Side-chain swaps in an antibody against a phage tail assembly chaperone

The target is the phage tail assembly chaperone protein (TAC) from Yoonia, possibly a single domain of it: MISNVEFELNGTVYTMRISTNAQVRYQRAAGETFLTGLAAIEKSPSDTERLRRLVWAALSHIDGLNEDAAGDIMDELGIEAAIGKLSEAVAVAYPKAAADASGNGAGPAKMAPAKQ

The starting antibody Fv, numbered sequentially along each chain, is: VH: EVQLVESGGSVVQPGRALRLSCAASGITFSNGFLYWVRQAPGKGLEWLGVINAILNIIYYADSVKGRFTISRDNSKNTLYLQMNSLRIEDTAVYYCAKIIYGRGPTSSKDMVWGQGTTVTVSS VL: QSVLTQPRSVSGSPGQSVTISCTGTSSDVGNFNLVSWYQQHPGKAPKFMIYDVSKRPSGVPDRFSGSKSGNTASLIISGLQAEDEADYYCSSNPYGSNAVFGGGTQLTVL

Co-folded model of the target and the binder:
Amino acid sequence: MISNVEFELNGTVYTMRISTNAQVRYQRAAGETFLTGLAAIEKSPSDTERLRRLVWAALSHIDGLNEDAAGDIMDELGIEAAIGKLSEAVAVAYPKAAADASGNGAGPAKMAPAKQ
Amino acid sequence: EVQLVESGGSVVQPGRALRLSCAASGITFSNGFLYWVRQAPGKGLEWLGVINAILNIIYYADSVKGRFTISRDNSKNTLYLQMNSLRIEDTAVYYCAKIIYGRGPTSSKDMVWGQGTTVTVSS
Amino acid sequence: QSVLTQPRSVSGSPGQSVTISCTGTSSDVGNFNLVSWYQQHPGKAPKFMIYDVSKRPSGVPDRFSGSKSGNTASLIISGLQAEDEADYYCSSNPYGSNAVFGGGTQLTVL
């Protein structure tokens, strides 16, 4: 809504949003919650299908952008940069979990949204 | 206020190991991007590596891959750089840095740097 | 060596504008907005001045601006002040193993 993570690719500016609707779209497509998907990446960082679906969900507010298009964006931007931009979008969306100072294993499971 | 403080720099002989620490206050290392950067005397800045703390993924520069290890202990709010097989060209000031988000009326990005700790590798 | 090329030095007088260039390739500058700029005074840690080519962190004066044309990013400092005398570094691809700094530019305020 107010926190947009942007990147430019070949003259086009894209915005990532971890909105409620993005998380619902992820859950419908993946059969797991968005936060569960993020936690699973920590254990299996090369899970390309899950990574693409997570990136897609963050871009899914863009009309007509499907999972294959998200994969093409990941290839053109570079996988590390695409993952980086996704991670920034998550950090902005979950500021309470981001303030968690707990020890080792500080993965996505600690990024649950605040219920305040 | 937000602060990063590096420590552990010293004078060591080539081939030795050294561990640097970066202690944080006012922020956590549980999300965002955490960096080690060095600067040799009279030279420019060099990225050594980055932790994506959201996904717990660590990337290293080719120059230090296999010799340096980045880690963190979130219970101590501390970032570490383990340096093995030190070489004369590793002589530098070592900085830690962290990206922070969401300050101000827009979703701006900022970065916090430590003041650095000096490592000298000489025989 | 750095893949990002900067001039070794630039100079300007108080009140003038200066531009510092940072030239890379289409794969690190031209196709993306992933360039950032850092200011470093002698003996100090770097300071984050510009990110994503043209955006400013909070607290950075608006006389610092950034732009890109083709494979060259630029830092523009208008209304030059004595405290702007420093080294300036561009950087690209800050998210992973391809993160790189330019060689640095020494700005002298005459």
């Amino acid at each position: 809504m107010i926190s947009n993570v942007e990147f430019e690719l070949n003259g086009t500016v894209y915005t990532m949003r971890i909105s409620t609707n993005a998380q619902v779209r992820y859950q419908r497509a993946a059969g797991e919650t968005f936060l569960t998907g993020l936690a699973a990446i920590e254990k299996s960082p090369s899970d390309t299908e899950r990574l693409r679906r997570l990136v897609w969900a963050a871009l899914s507010h863009i009309d007509g952008l499907n999972e294959d298009a998200a994969g093409d964006i990941m290839d053109e931007l570079g996988i590390e940069a695409a993952i980086g931009k996704l991670s920034e979008a998550v950090a902005v969306a979950y500021p309470k979990a981001a303030a968690d100072a707990s020890g080792n294993g500080a993965g996505p499971a600690k990024m649950a949204p605040a219920k305040q | 206020e937000v602060q990063l403080v590096e420590s552990g720099g010293s004078v060591v002989q080539p081939g030795r190991a050294l561990r640097l620490s970066c202690a944080a206050s006012g922020i956590t290392f549980s999300n965002g991007f955490l960096y080690w950067v060095r600067q040799a005397p009279g030279k420019g800045l060099e990225w050594l590596g980055v932790i994506n703390a959201i996904l717990n993924i660590i990337y290293y520069a080719d120059s230090v891959k296999g010799r340096f290890t980045i880690s963190r202990d979130n219970s101590k709010n501390t970032l570490y750089l383990q340096m093995n097989s030190l070489r004369i060209e590793d002589t530098a000031v070592y900085y830690c840095a962290k990206i922070i988000y969401g300050r101000g009326p827009t979703s701006s990005k900022d970065m916090v740097w430590g003041q650095g700790t000096t490592v000298t590798v000489s025989s | 060596q750095s893949v990002l090329t900067q001039p070794r030095s630039v100079s300007g007088s108080p009140g003038q504008s200066v531009t510092i260039s940072c030239t890379g390739t289409s794969s690190d500058v031209g196709n993306f907005n992933l360039v950032s700029w850092y200011q470093q005074h002698p003996g100090k840690a770097p300071k984050f001045m510009i990110y994503d080519v043209s955006k400013r962190p909070s607290g950075v004066p608006d006389r610092f601006s950034g732009s890109k044309s083709g494979n060259t990013a630029s830092l523009i400092i208008s209304g030059l002040q004595a405290e702007d005398e420093a080294d300036y570094y561009c950087s690209s691809n800050p998210y992973g193993s391809n993160a790189v700094f330019g060689g640095g530019t020494q700005l002298t305020v005459l």

All complexes here are modeled, and all binding outcomes are predictions drawn from those models rather than measurements.

Round 1 pairs heavy-chain N56K in CDR-H2 with light-chain F32L in CDR-L1. N56 hydrogen-bonds to target E42 and rests against it, while F32 lies against target L9, E76 and L77. The variant scores far below the starting design, which remains the parent sequence, the one each round builds on until a variant outscores it. No reliable binding arrangement emerges, so the new contacts are unknown and neither swap can be blamed alone.

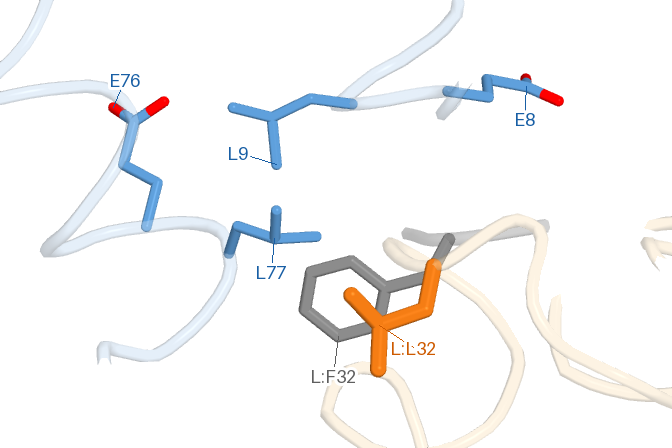
Light-chain F32L, with the old side chain in gray, the new one in orange, and target E8, L9, E76 and L77 in blue. Dashes in these pictures mark polar contacts in a single prediction; some don't hold up in repeat predictions, and the text doesn't count them.

Round 2 makes the single swap heavy-chain N52I, at a CDR-H2 asparagine that hydrogen-bonds to target S87. It is predicted to be strongly deleterious, and the antibody cannot be placed with confidence. Isoleucine has no polar side-chain group to offer the serine, and its branched shape may also fit poorly against that helix.

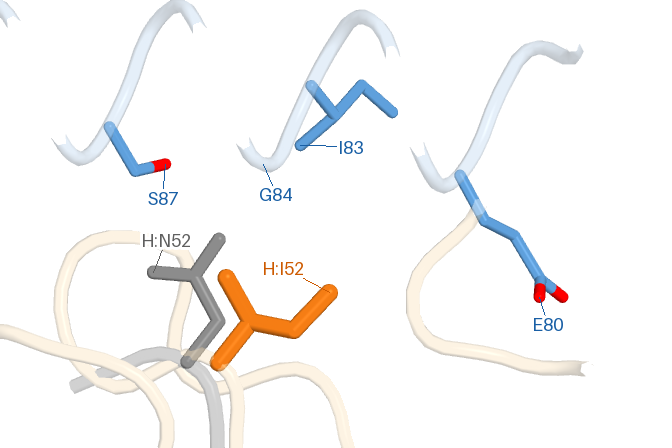
Heavy-chain N52I beside target E80, I83, G84 and S87.

In round 3, heavy-chain F33S replaces a CDR-H1 ring that covers target G84, S87 and E88. The variant is far inferior by the score, and its modeled complex is too uncertain to read. A glycine such as G84 leaves a shallow patch on a helix where a ring can lie, and serine is probably too small to fill that space.

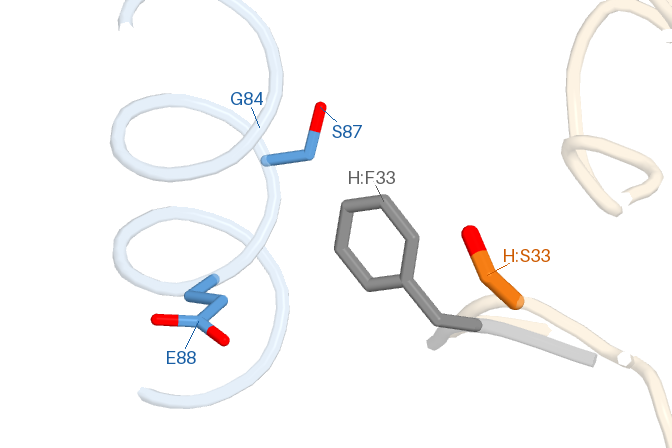
Heavy-chain F33S with target G84, S87 and E88.

Round 4 combines heavy-chain Y101N in CDR-H3 with light-chain K55S in CDR-L2. Y101 hydrogen-bonds to target E88 and presses against E88, A91 and V92, while K55 forms a salt bridge with target E6. The pair underperforms badly in silico and yields no dependable structure. Losing the ring, the charge pair or both could be responsible.

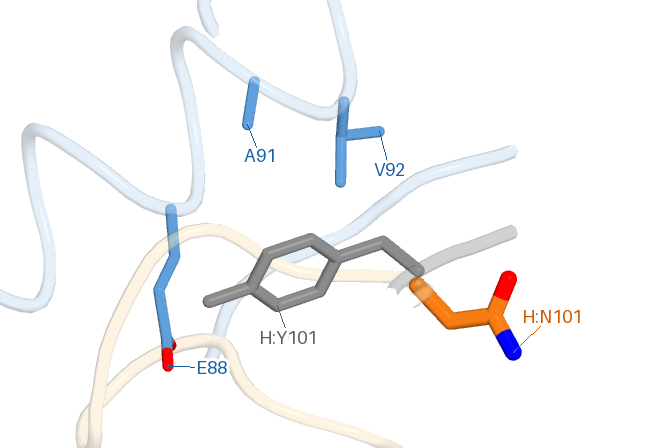
Heavy-chain Y101N near target E88, A91 and V92.

Round 5 changes that tyrosine alone, with heavy-chain Y101S at the contact with target E88, A91 and V92. The variant is expected to be a much weaker binder, and again its placement is uncertain. Because light-chain K55 is intact, this swap is enough to cause a large drop. Serine keeps a hydroxyl, but probably lacks the reach to bond with E88 and the surface to cover the nonpolar residues nearby.

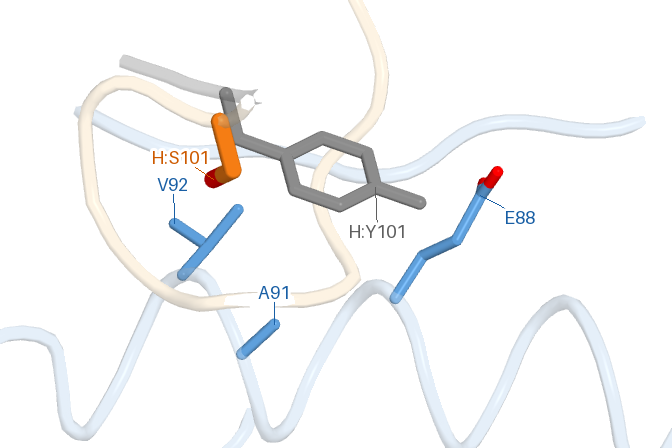
Heavy-chain Y101S near target E88, A91 and V92.

Round 6 introduces light-chain K55A and Y95F. K55 pairs with target E6, and Y95, in CDR-L3, lies along target A81, G84, K85 and E88, hydrogen-bonding to K85 and E88. Together the swaps score far below the parent sequence, with no trustworthy geometry to inspect. Phenylalanine keeps the ring but lacks the hydroxyl, and alanine cannot form a salt bridge, so lost polar contacts at either site are a plausible cause.

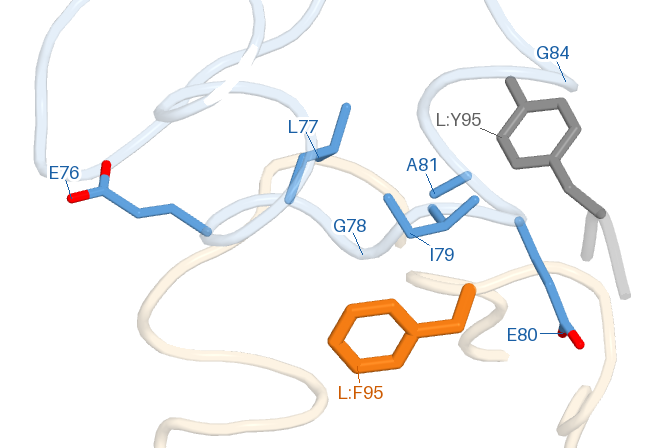
Light-chain Y95F alongside target E76 through A81 and G84.

Round 7 joins heavy-chain S107R in CDR-H3 to light-chain S97A in CDR-L3. S107 only grazes target S3 and N4, whereas S97 hydrogen-bonds to target E80 through both backbone and side chain. The combination is predicted to be neutral and is not carried forward. The antibody shifts, R107 reaches target V92, A97 keeps the backbone bond to E80, and heavy-chain I54 loses touch with target M111. The S97 hydroxyl may be dispensable, though a gain from the arginine could be masking its loss.

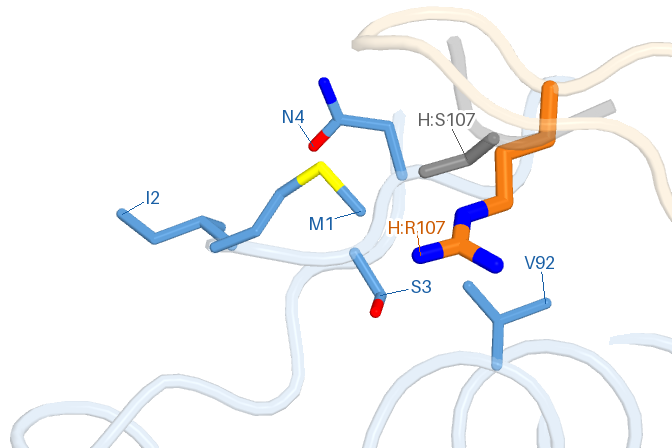
Heavy-chain S107R with target M1, I2, S3, N4 and V92.

Round 8 tests heavy-chain P105K, at a CDR-H3 proline with no consistent target contact. The variant outperforms the parent sequence by a wide margin in silico and takes its place. K105 makes a backbone-to-backbone hydrogen bond with target N4, and neighboring heavy-chain T106 gains a hydrogen bond to target E6. Proline restricts the backbone and has no amide hydrogen, so replacing it likely lets the loop settle along the target's N-terminal segment. The lysine forms no salt bridge, which suggests that removing proline may matter more than adding charge.

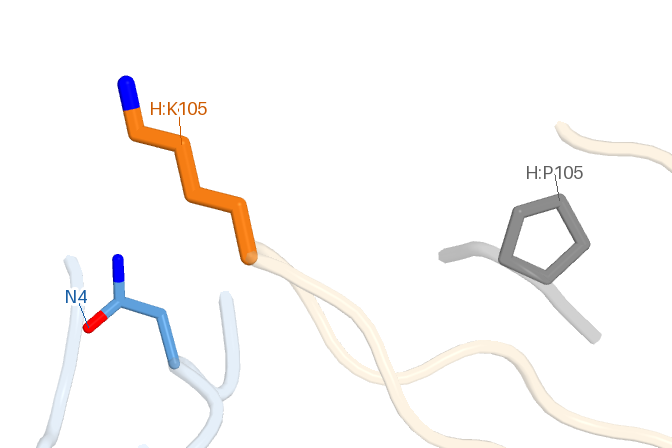
Heavy-chain P105K next to target N4.

Round 9 applies heavy-chain N52L and K105P, changing the residue bonded to target S87 and the one whose backbone pairs with target N4. The result is far inferior to the new parent sequence by the score, and the model settles on no clear arrangement. Restoring proline undoes the previous gain. What remains is the starting design with N52L, so the uncertain placement hints that leucine, like isoleucine, is a poor partner for S87.

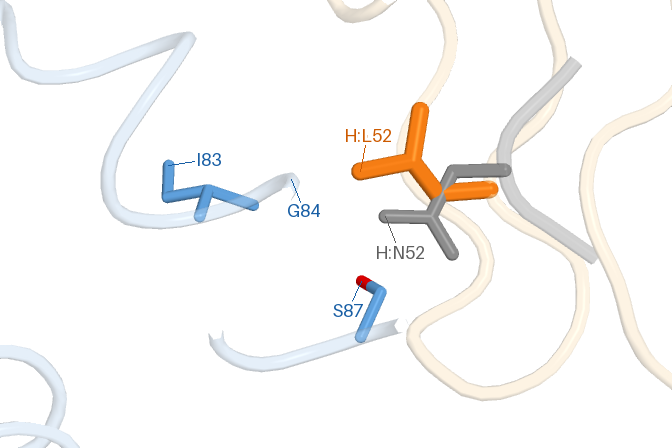
Heavy-chain N52L beside target I83, G84 and S87.

Round 10 couples heavy-chain K109H with light-chain Y95N. K109, in CDR-H3, forms a salt bridge with target E88 while sitting near the like charge of target K85, and Y95 hydrogen-bonds to both as it lies along their helix. This variant is expected to bind much more weakly. It docks differently, with H109 touching target P45 and hydrogen-bonding to S46, and N95 just brushing target K43. Altering both partners of E88 probably loosens the original hold, though their shares cannot be separated.

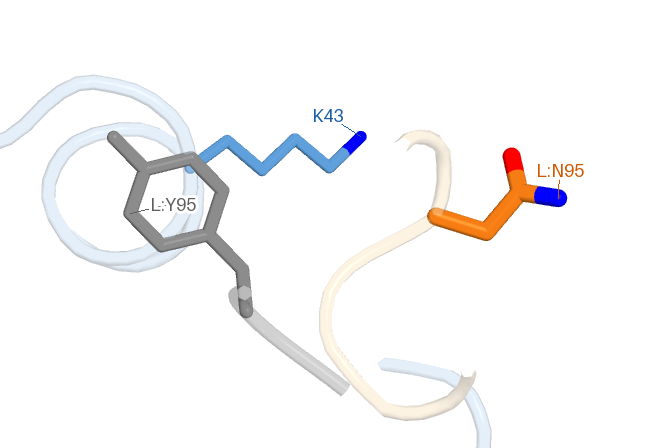
Light-chain Y95N with target K43.

Round 11 brings heavy-chain N52I into the parent sequence carrying K105, again replacing the hydrogen-bond partner of target S87. The swap is predicted to be highly deleterious and leaves the binding geometry unresolved. The added CDR-H3 contacts apparently cannot make up for a nonpolar residue here.

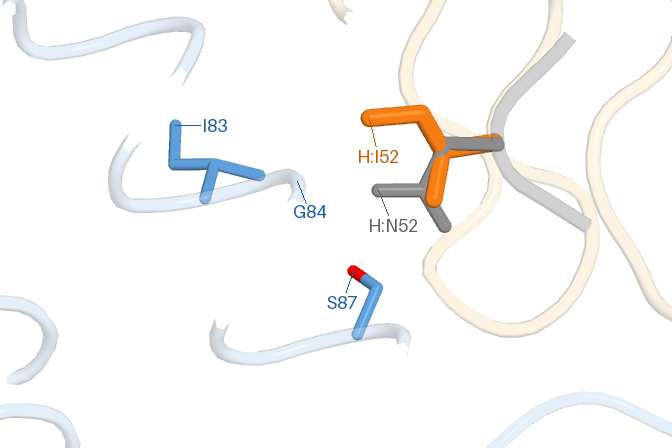
Heavy-chain N52I beside target I83, G84 and S87.

In round 12, heavy-chain K109L removes a charge that is attracted to target E88 and repelled by target K85. The variant scores below the parent sequence. The antibody adopts a different binding mode, with L109 against target P45 and S46, the same residues that histidine meets. The salt bridge seems to be worth more than the nearby repulsion costs, perhaps because it helps orient the antibody.

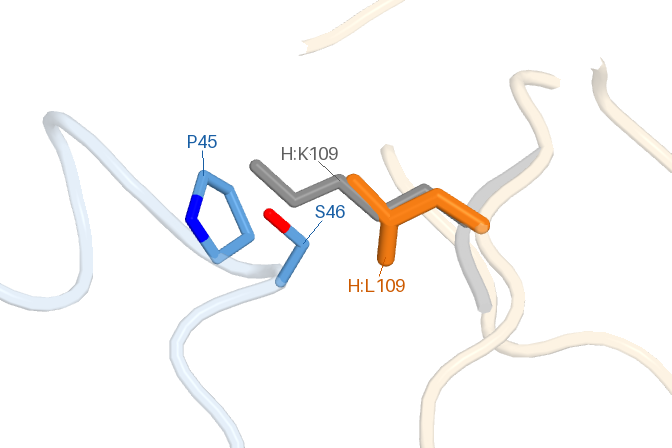
Heavy-chain K109L with target P45 and S46.

Round 13 makes heavy-chain T106L in CDR-H3, where the threonine touches target E6 and hydrogen-bonds to it. The variant underperforms in silico. Leucine finds no lasting contact, the antibody shifts, and backbone hydrogen bonds disappear between heavy-chain G104 and target S3, and from heavy-chain K105 and S107 to target N4. The small polar side chain likely holds this whole stretch of loop in register.

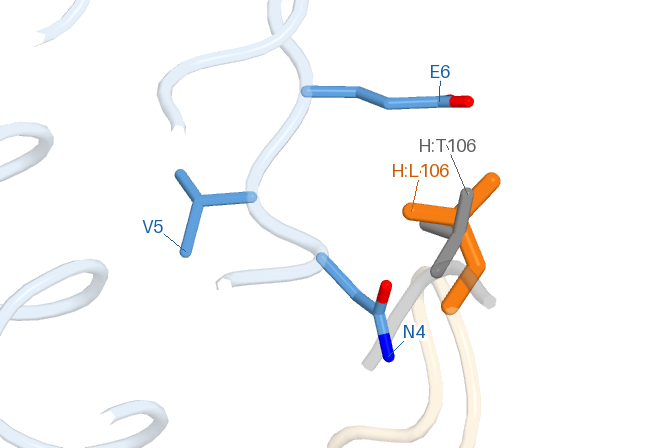
Heavy-chain T106L near target N4, V5 and E6.

Round 14 tries heavy-chain I57L, at a CDR-H2 residue in glancing contact with target I83. It scores about level with the parent sequence, which is retained. Despite a shift in the complex, leucine makes the same marginal contact, so this peripheral site seems indifferent to where the side chain branches.

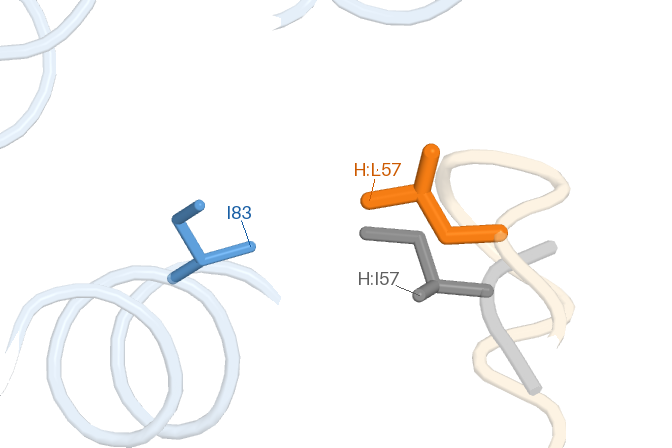
Heavy-chain I57L next to target I83.

Round 15 combines light-chain D52G and Y95L. D52, in CDR-L2, forms a salt bridge with target K85, and Y95 spans target A81, G84, K85 and E88. A much weaker binder is expected, and no credible complex is obtained. Both swaps remove polar partners of K85, and leucine also gives up the flat ring, so either could account for the decline.

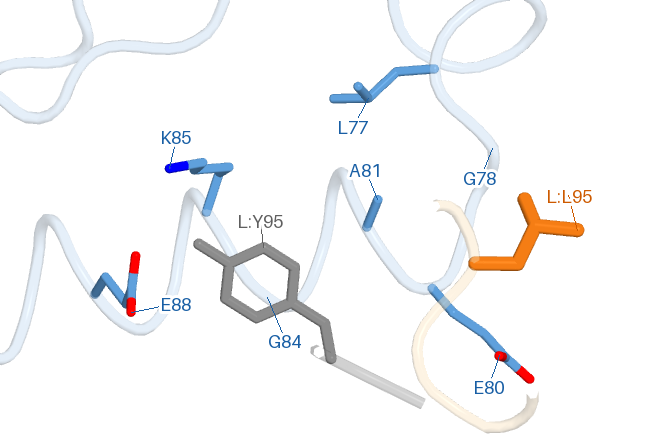
Light-chain Y95L with target residues including A81, G84, K85 and E88.

Round 16 pairs heavy-chain S107V with light-chain F32L. In the parent sequence, S107 shares a backbone hydrogen bond with target N4 and touches target V92, while F32 rests on target L9 and L77. The pair is predicted to be beneficial, and both swaps enter the parent sequence. V107 keeps the backbone bond and nestles among target S3, V5 and V92, while L32 retains only L77. As the antibody shifts, heavy-chain R103 gains a hydrogen bond to the backbone of target V92, heavy-chain K105 adds a backbone bond to N4, and heavy-chain F33 loses contact with target S87.

Valine suits an extended backbone and a small nonpolar patch, making it a plausible source of the gain, but neither swap is tested alone. The presence of F32L here also casts suspicion on heavy-chain N56K in round 1, although the parent sequences differ.

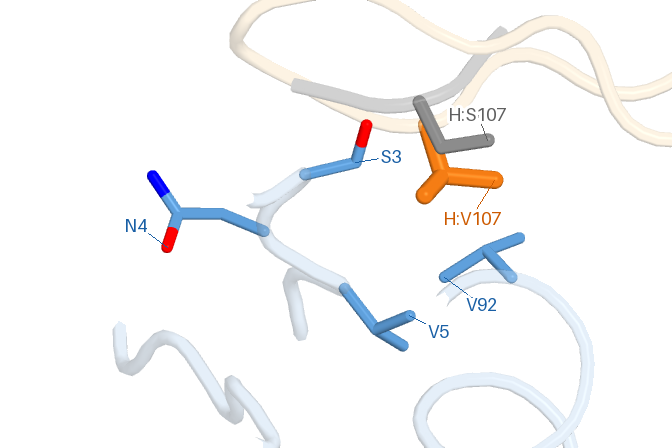
Heavy-chain S107V with target S3, N4, V5 and V92.

Round 17 introduces heavy-chain Y101L and light-chain D52K. Y101 hydrogen-bonds to target E88 and lies against E88 and V92, and D52 pairs with target K85. The variant scores far below the parent sequence and is set aside, its contacts too uncertain to assign. Leucine cannot supply the tyrosine's hydrogen bond, and the charge reversal would put a lysine opposite K85, so both swaps may contribute.

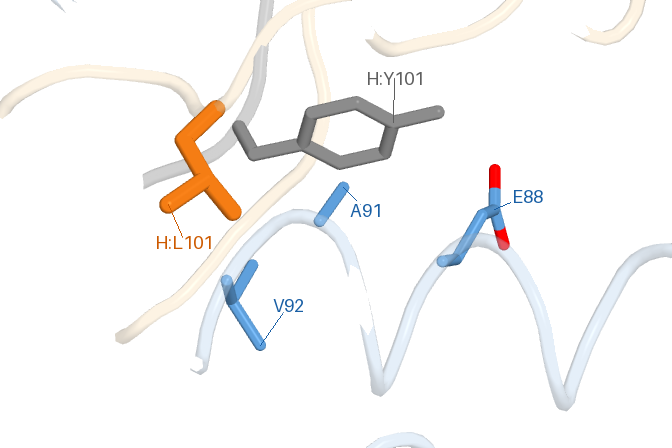
Heavy-chain Y101L near target E88, A91 and V92.

The best design overall comes from round 16 and carries heavy-chain P105K and S107V with light-chain F32L. It is far superior to the starting design by the score, and its interface is modeled with confidence.

Its sequence is: VH: EVQLVESGGSVVQPGRALRLSCAASGITFSNGFLYWVRQAPGKGLEWLGVINAILNIIYYADSVKGRFTISRDNSKNTLYLQMNSLRIEDTAVYYCAKIIYGRGKTVSKDMVWGQGTTVTVSS VL: QSVLTQPRSVSGSPGQSVTISCTGTSSDVGNLNLVSWYQQHPGKAPKFMIYDVSKRPSGVPDRFSGSKSGNTASLIISGLQAEDEADYYCSSNPYGSNAVFGGGTQLTVL

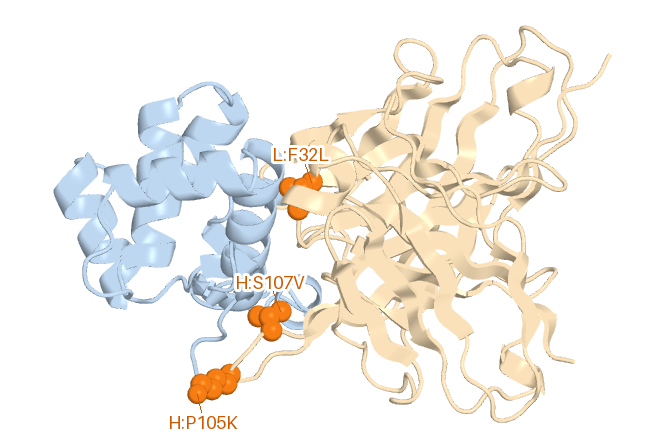
The whole final complex, with the target in pale blue, the antibody in pale orange and the side chains that differ from the start as orange spheres.

The predictions favor a binder that holds the target helix around G84 to V92 with aromatic rings and matched polar groups. Single swaps support keeping the heavy-chain F33 ring over G84, the polar amide of heavy-chain N52 at S87, and both heavy-chain Y101 and positively charged K109 at E88. Light-chain Y95 on the same helix, acidic D52 opposite target K85 and basic K55 opposite target E6 also look worth keeping, though that evidence comes only from paired swaps.

The predicted gains in contact lie mainly where CDR-H3 runs along target S3 to E6. There the models favor a heavy-chain residue at 105 whose backbone is free to hydrogen-bond, as lysine's is, a small polar threonine at 106, and probably a compact nonpolar valine at 107. Leucine appears tolerated at heavy-chain 57 and light-chain 32. The predictions argue against proline at heavy-chain 105, shrinking the central aromatic residues, and replacing the polar partners of target S87, E88 and E6 with purely hydrophobic side chains.